Designing a nanobody against YceD

The target is the large ribosomal RNA subunit accumulation protein YceD from Burkholderiales: MKARTWAPRKLDIGAFIESGESLSGETAVADLARLAEGLAQDADLSALPPVRWQAVGRTVPQRVGAPQRWLDLRAEGEFAWECQRCLHAVTLPVAIERSIRFVADEAAAAELDADSDDDVLAMARQFDLIELVEDELIMASPIVPRHDRCPTDVERHMRSEDDDSADAEESAESGERKNPFAVLAQLKKGGS

The starting nanobody, numbered sequentially rather than by an antibody scheme: EVQLVESGGGLVQPGGSLRLSCTASGMIFSNPTMGWYRQAPGNQRELAATIWSERLINYADSVKGRFTISRDKNTVYLQMNSLKPEDTAVYYCHLINFRRNELAIDYWGQGTQVTVSS

Computed backbone of the complex, before any changes:
């Protein structure tokens, strides 16, 4: 315990990665304000388990130049979204596992990001790791959250021609999200 | 304080199997995350497998389909099948002891050697 000097919301990300250490913790859903805004209006945030996360610093040697800097990030949570079918809350799990490369500045990050599938971010001396965890969980959230079977299935016995489950399969590709969070909804649809 | 004791390592031929186990004692907090990391000579420690909760299991791509992690209370197991020379490493048991409203505490075992050679 004595060796933990890292502040997850003001993390010197370069020093952390080069240390090769890991940092783990829990963050209450109520402390993730942007993620919480997308949950069902009547969700009891205090009843949800906290988000559990881990970040591990890793360097990878190269033949030429300085070692690559990597952050291996994992997180999990359970969130109560508004079911898009019945409009009652549905609790669904979300988990992420990402490897993120850090480079010296934004210009280098943009160049590398264009050439590879890897996520690349610029170094920062006061990096907010919890904000990154929140961003990743928002991005991984279900696009069309719904129950397997709604608690009251009175409205689902009759409909065929305007059923949005059939009409929406074209827009629901892997990784694409049309949730109430502004980031992806703003990109896909006007009015979010 | 938490202590982790690994067992089950050894020497095996390529294509063979081993089963690692790790028992945690002295647990103070509930619902820890347990897993296995490995370190080959000259490399940094890398994730092999974790079990976050009873339903959330993660594997490194290099072991997916060949390794299976499982857990019984405070004992975690790693079944390693179709072993390759590249799997040669010291395998470390890892436990994350989560605390309410504080940073979690990471615990590591002493490691058990796995050697895959013809």
């Amino acid at each position: 315990m004595k060796a933990r000097t890292w502040a997850p919301r003001k993390l010197d990300i370069g020093a952390f990665i080069e240390s090769g250490e890991s940092l783990s913790g829990e963050t209450a859903v109520a402390d993730l304000a942007r993620l919480a805004e997308g949950l069902a209006q009547d969700a009891d945030l205090s009843a949800l388990p906290p988000v559990r996360w881990q970040a591990v610093g890793r360097t990878v040697p190269q033949r030429v130049g300085a070692p690559q800097r990597w952050l291996d990030l994992r997180a999990e949570g359970e969130f109560a979204w508004e079911c898009q079918r019945c409009l009652h809350a549905v609790t669904l799990p979300v988990a992420i596992e990402r490897s993120i490369r850090f480079v010296a500045d934004e210009a280098a990050a943009a160049e590398l990001d264009a050439d590879s599938d890897d996520d690349v971010l610029a170094m920062a001396r006061q990096f907010d790791l919890i904000e990154l965890v929140e961003d990743e969980l928002i991005m991984a959230s279900p696009i069309v959250p719904r129950h397997d079977r709604c608690p009251t299935d009175v409205e689902r016995h009759m409909r065929s021609e305007d059923d949005d489950s059939a009409d929406a399969e074209e827009s629901a590709e892997s990784g694409e999200r049309k949730n109430p969070f502004a980031v992806l909804a703003q990109l896909k649809k006007g009015g979010s | 304080e938490v202590q982790l004791v690994e067992s089950g390592g050894g020497l095996v031929q390529p294509g063979g199997s081993l089963r690692l186990s790790c028992t945690a004692s002295g647990m103070i907090f509930s619902n820890p995350t347990m897993g296995w990391y490995r370190q080959a000579p000259g490399n940094q420690r890398e994730l092999a497998a974790t079990i976050w909760s009873e339903r959330l299991i993660n594997y490194a791509d290099s072991v997916k389909g060949r390794f299976t992690i499982s857990r019984d209370k405070n004992t975690v197991y790693l079944q390693m099948n179709s072993l390759k020379p590249e799997d040669t490493a010291v395998y470390y048991c890892h436990l994350i002891n989560f605390r309410r409203n504080e940073l979690a505490i990471d615990y590591w075992g002493q490691g058990t050697q796995v050697t895959v050679s013809s």

All structures and changes in binding here come from computation, not measurement.

What do F98K and L103G do to the starting nanobody? They are predicted to make it bind more weakly. In CDR3, Phe98 rests against the target's Gly25, Glu26 and Arg52, and Leu103 against its Trp53. The variant cannot be placed reliably, perhaps because both hydrophobic contacts are given up at once.

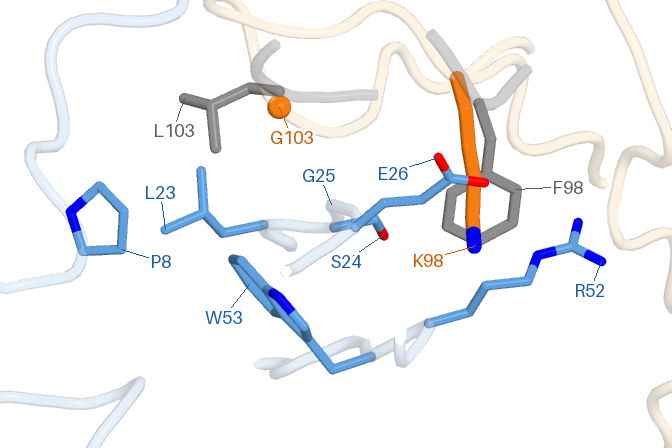
F98K and L103G on the earlier pose near the target's Gly25, Glu26, Arg52 and Trp53, with old side chains gray, new ones orange and target residues blue. Throughout, dashed lines are the polar contacts of just the one model drawn; the text counts only contacts that most of the models share.

How does the pair P32Q and L103F fare? This design is predicted to bind more weakly, with an uncertain position on the target. Pro32 in CDR1 only grazes the target's Arg52. Replacing it may loosen the loop, or phenylalanine may fit less well than Leu103 against the target's Trp53.

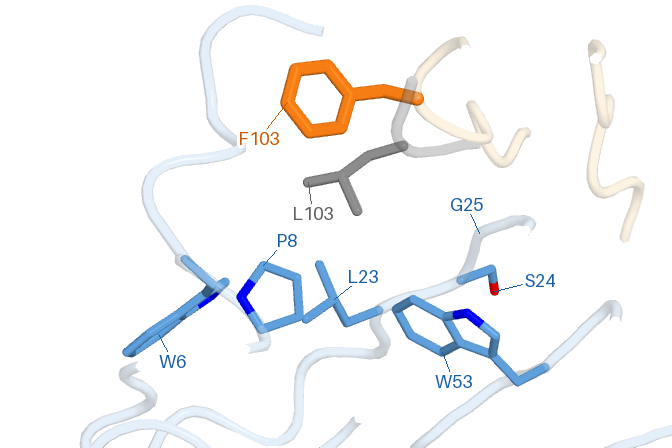
L103F on the earlier pose, near the target's Pro8, Leu23 and Trp53.

What about R99L with D106E, both in CDR3? Together they are predicted to bind more tightly and become the baseline, the design to beat. Residue 99 just brushes the target's Glu26 either way. Asp106 hydrogen-bonds to the target's Ser22, while the longer Glu106 also reaches Ser24. That reach plausibly helps, although the binder's Ile96 loses contact with the target's Gln54.

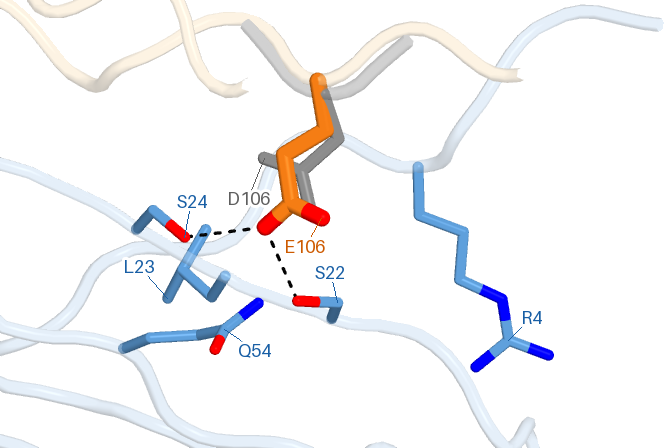
D106E beside the target's Ser22 and Ser24.

What follows from F98L and L99G? Much weaker binding is predicted, and no dependable pose emerges. Leucine may not replace Phe98's flat ring against the target's Gly25, Glu26 and Arg52. Leu99 has little contact to lose, but glycine could make CDR3 floppier.

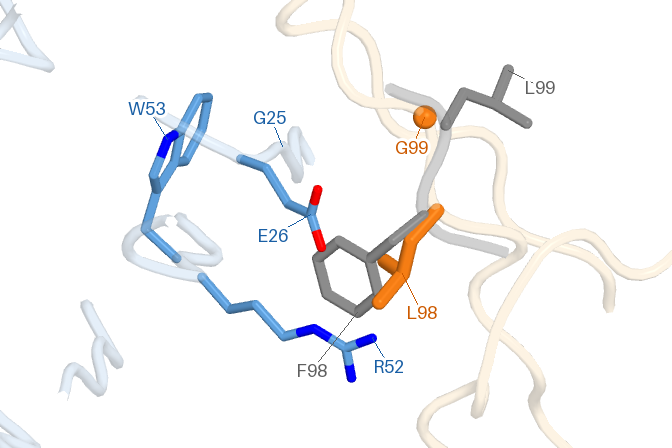
F98L and L99G on the earlier pose, near the target's Gly25, Glu26 and Arg52.

And if T33S is combined with F98T? The nanobody is predicted to bind far more weakly, in no clear orientation. Thr33 in CDR1 makes only glancing contact with the target's Arg52 in the baseline, so trading Phe98's broad ring for a small polar group is the likelier cause, though it is not isolated.

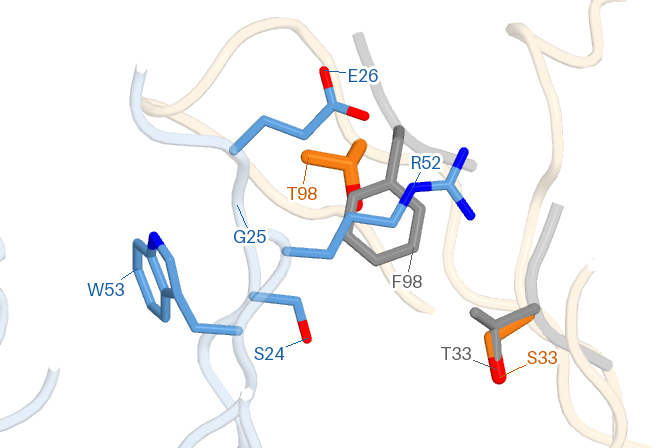
F98T and T33S on the earlier pose, near the target's Glu26 and Arg52.

What does F98P do alone? It is predicted to bind much more weakly, so one substitution here is enough for a large loss. The variant has no reliable placement. Proline removes the ring that covers the target's Gly25, Glu26 and Arg52, and may also distort the CDR3 backbone.

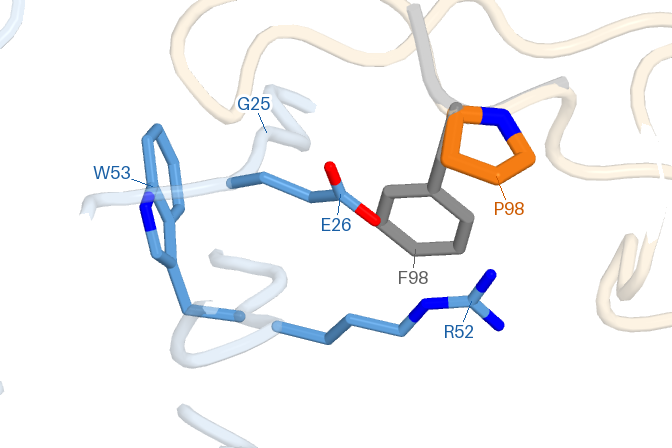
F98P on the earlier pose, near the target's Gly25, Glu26 and Arg52.

How do T50D and N58Y in CDR2 compare with the baseline? They are predicted to bind more tightly, and both are carried forward. Thr50 scarcely meets the target's Arg74, whereas the negative Asp50 forms a salt bridge with it. Tyr58, like the asparagine before it, only skims the target's Arg74 and Glu97. The charge pair is a natural explanation, but the pose also shifts, and neither substitution is tested alone.

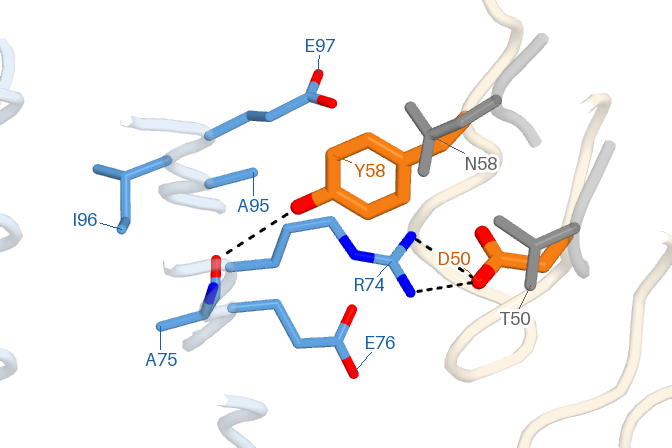
N58Y and T50D beside the target's Arg74 and Glu97.

What happens with D50T and Y58R? The prediction is for far weaker binding, without a trustworthy pose. Threonine cannot keep Asp50's salt bridge to the target's Arg74, and Arg58 would put a positive charge nearby, probably exchanging attraction for repulsion.

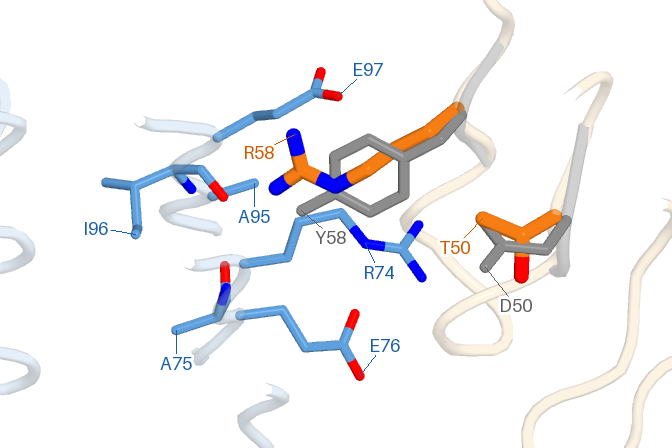
Y58R and D50T on the earlier pose, near the target's Arg74 and Glu97.

Where do D50K and F98M lead? This design is predicted to bind much more weakly, and its placement is unresolved. Lysine reverses the charge facing the target's Arg74, while flexible methionine replaces the ring against its Gly25, Glu26 and Arg52. Either could account for the loss.

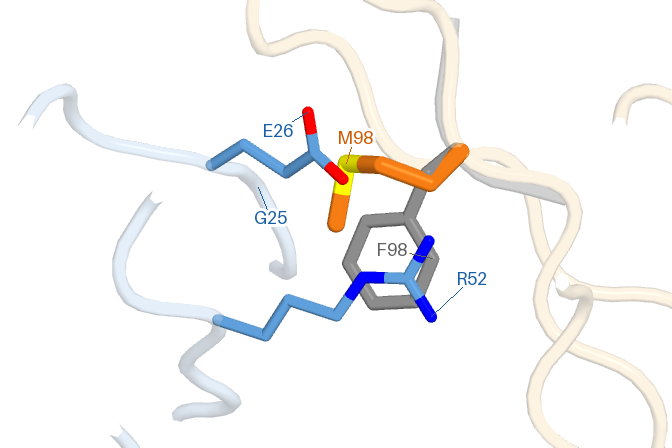
F98M on the earlier pose, near the target's Gly25, Glu26 and Arg52.

What is the effect of Y58R with E106D? The pair is predicted to bind more weakly. Arg58 presses against the target's Arg74 and Glu97 more than Tyr58 does, but sets its positive charge close to that of Arg74. The shorter Asp106 loses the hydrogen bonds to the target's Ser22 and Ser24 and only grazes Ser22. Both changes may contribute.

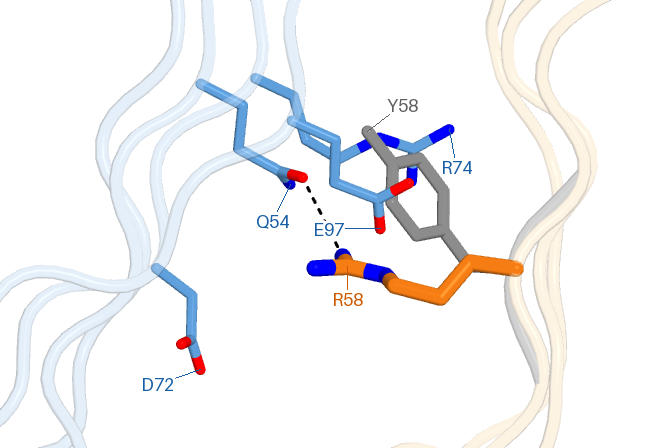
Y58R near the target's Arg74 and Glu97, with the old binder laid onto the new pose.

How does A104R in CDR3 turn out? Binding is predicted to be far weaker. Ala104 sits against the target's Ser24, and their backbones are hydrogen-bonded. The variant has no convincing pose, perhaps because a long side chain cannot be accommodated while the backbones stay that close.

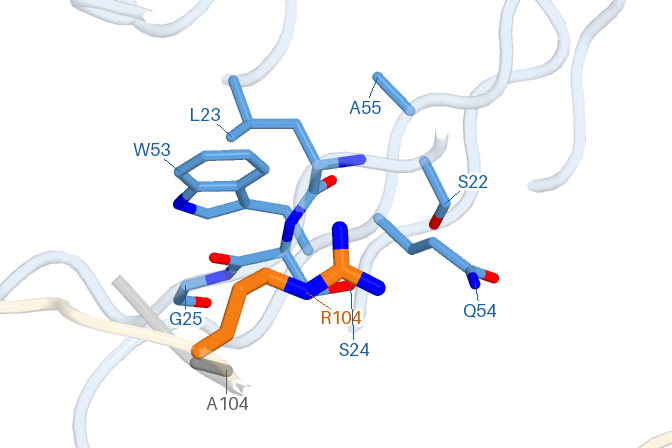
A104R on the earlier pose, near the target's Ser24, Trp53 and Gln54.

What does L56Y in CDR2 bring? It is predicted to bind more tightly and joins the baseline. Leu56 lies against the target's Glu76 and Ala95, yet Tyr56 holds no consistent target contact in this model, so its own contacts do not explain the gain. The binder's Trp52 picks up a hydrogen bond to the target's Glu76, which suggests an indirect effect.

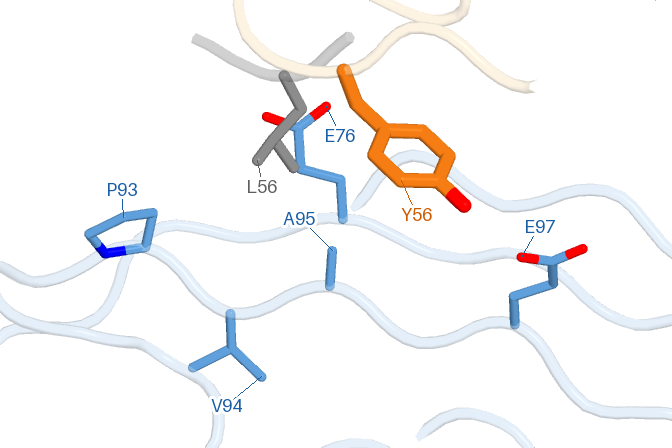
L56Y near the target's Glu76 and Ala95.

What comes of E102M in CDR3? The design is predicted to bind much more weakly and cannot be positioned with confidence. Glu102 hydrogen-bonds to the target's Glu26 backbone to backbone, which methionine could also do. The contacts leave the loss unexplained, though the side chain may influence the loop's shape.

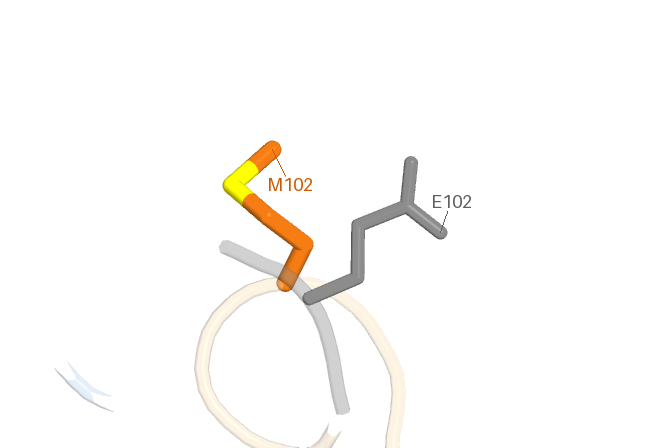
E102M on the earlier pose, with no target residue close enough to be drawn.

How do D50T and Y58R behave now that Tyr56 is present? Again they are predicted to bind far more weakly, but this time there is a pose to inspect. Thr50 hardly reaches the target's Arg74, so that salt bridge is gone. Arg58 replaces Tyr58's hydrogen bond to the target's Glu97 with a salt bridge, but also lies against the like-charged Arg74. The new pairing apparently cannot offset these costs.

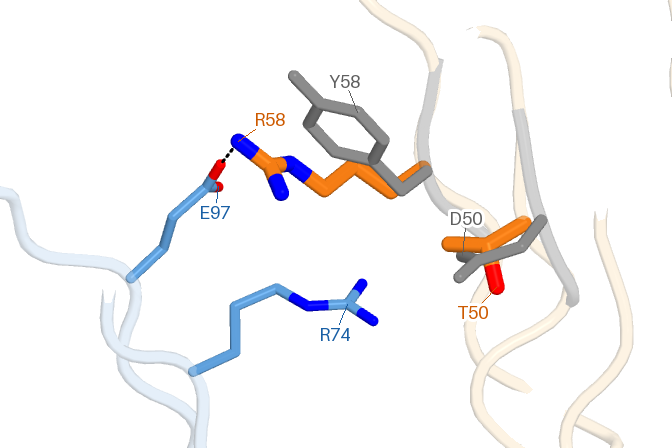
Y58R and D50T near the target's Arg74 and Glu97, with the old binder laid onto the new pose.

What about L99R, which restores the starting residue? Tighter binding is predicted, and this becomes the baseline. Both side chains merely brush the target's Glu26, while elsewhere the binder's Tyr58 settles against the target's Arg74. Loose attraction to Glu26 is possible, but the contacts at 99 offer no explanation. The result hints that D106E supplied the earlier gain when paired with R99L.

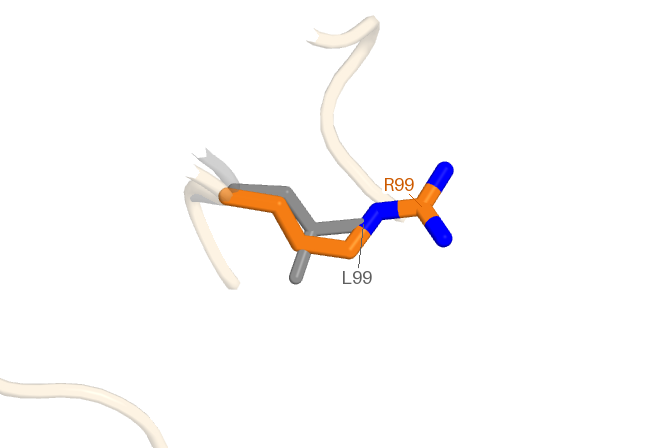
L99R, with no target residue close enough to be drawn.

What do E102H and E106Q do together? They are predicted to bind much more weakly, leaving the pose undetermined. Glu106 hydrogen-bonds to the target's Ser22 and to both the side chain and backbone of its Ser24, and neutral glutamine may be a poorer acceptor. Glu102, whose backbone pairs with the target's Glu26, is already sensitive to substitution, so the blame cannot be divided.

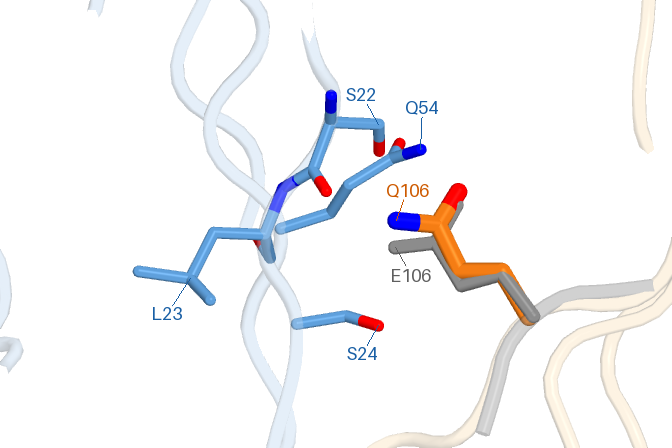
E106Q on the earlier pose, near the target's Ser22 and Ser24.

How does A104L fare? It is predicted to bind far more weakly, with no reliable placement. Uncharged leucine gives the same result as arginine, which suggests that bulk is the problem where Ala104 nestles against the target's Ser24.

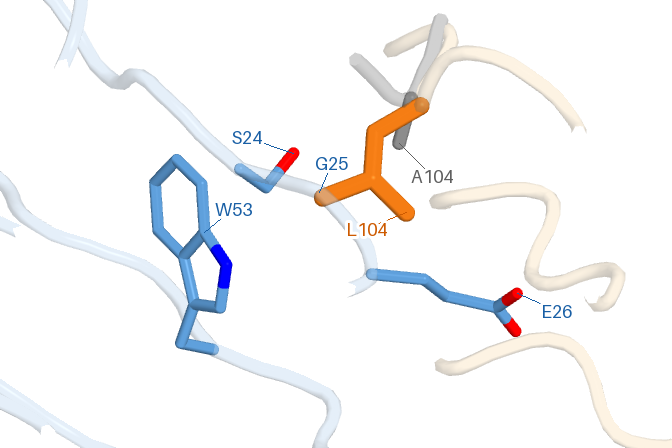
A104L on the earlier pose, near the target's Ser24, Gly25 and Trp53.

The best design overall is the one obtained with L99R. It differs from the start by T50D, L56Y, N58Y and D106E, has a confidently modelled interface, and is predicted to bind much more tightly: EVQLVESGGGLVQPGGSLRLSCTASGMIFSNPTMGWYRQAPGNQRELAADIWSERYIYYADSVKGRFTISRDKNTVYLQMNSLKPEDTAVYYCHLINFRRNELAIEYWGQGTQVTVSS

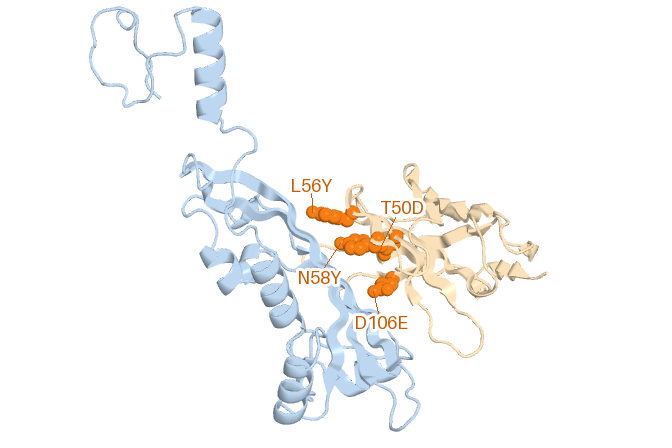
The final complex, with the target pale blue, the binder pale orange and side chains that differ from the start as orange spheres.

What, then, does this target want from a binder? Along its stretch from Ser22 to Glu26, the predictions favor a closely fitted CDR3. That means an aromatic Phe98 against the target's Gly25, Glu26 and Arg52, a hydrophobic Leu103 against its Pro8, Leu23 and Trp53, and a long, acidic Glu106 reaching its Ser22 and Ser24. Glu102 and a small Ala104 supply backbone hydrogen bonds, and arginine is preferred to leucine at 99.

In CDR2, the predictions favor a negative Asp50 facing the target's Arg74, with tyrosines at 56 and 58. In the final model, Tyr56 does rest against the target's Glu76 and Ala95, and Tyr58 against its Arg74 and Glu97. The binder's Trp52, which covers the target's Arg52 to Gln54 and Arg74, and its Arg55, which forms a salt bridge to the target's Glu78, also carry the interface but are never varied.

The predictions disfavor bulk at 104 and substitution of Glu102 or Phe98. They also weigh against positive charge at 50 or 58 and against shortening or neutralizing Glu106, although those changes appear only in pairs.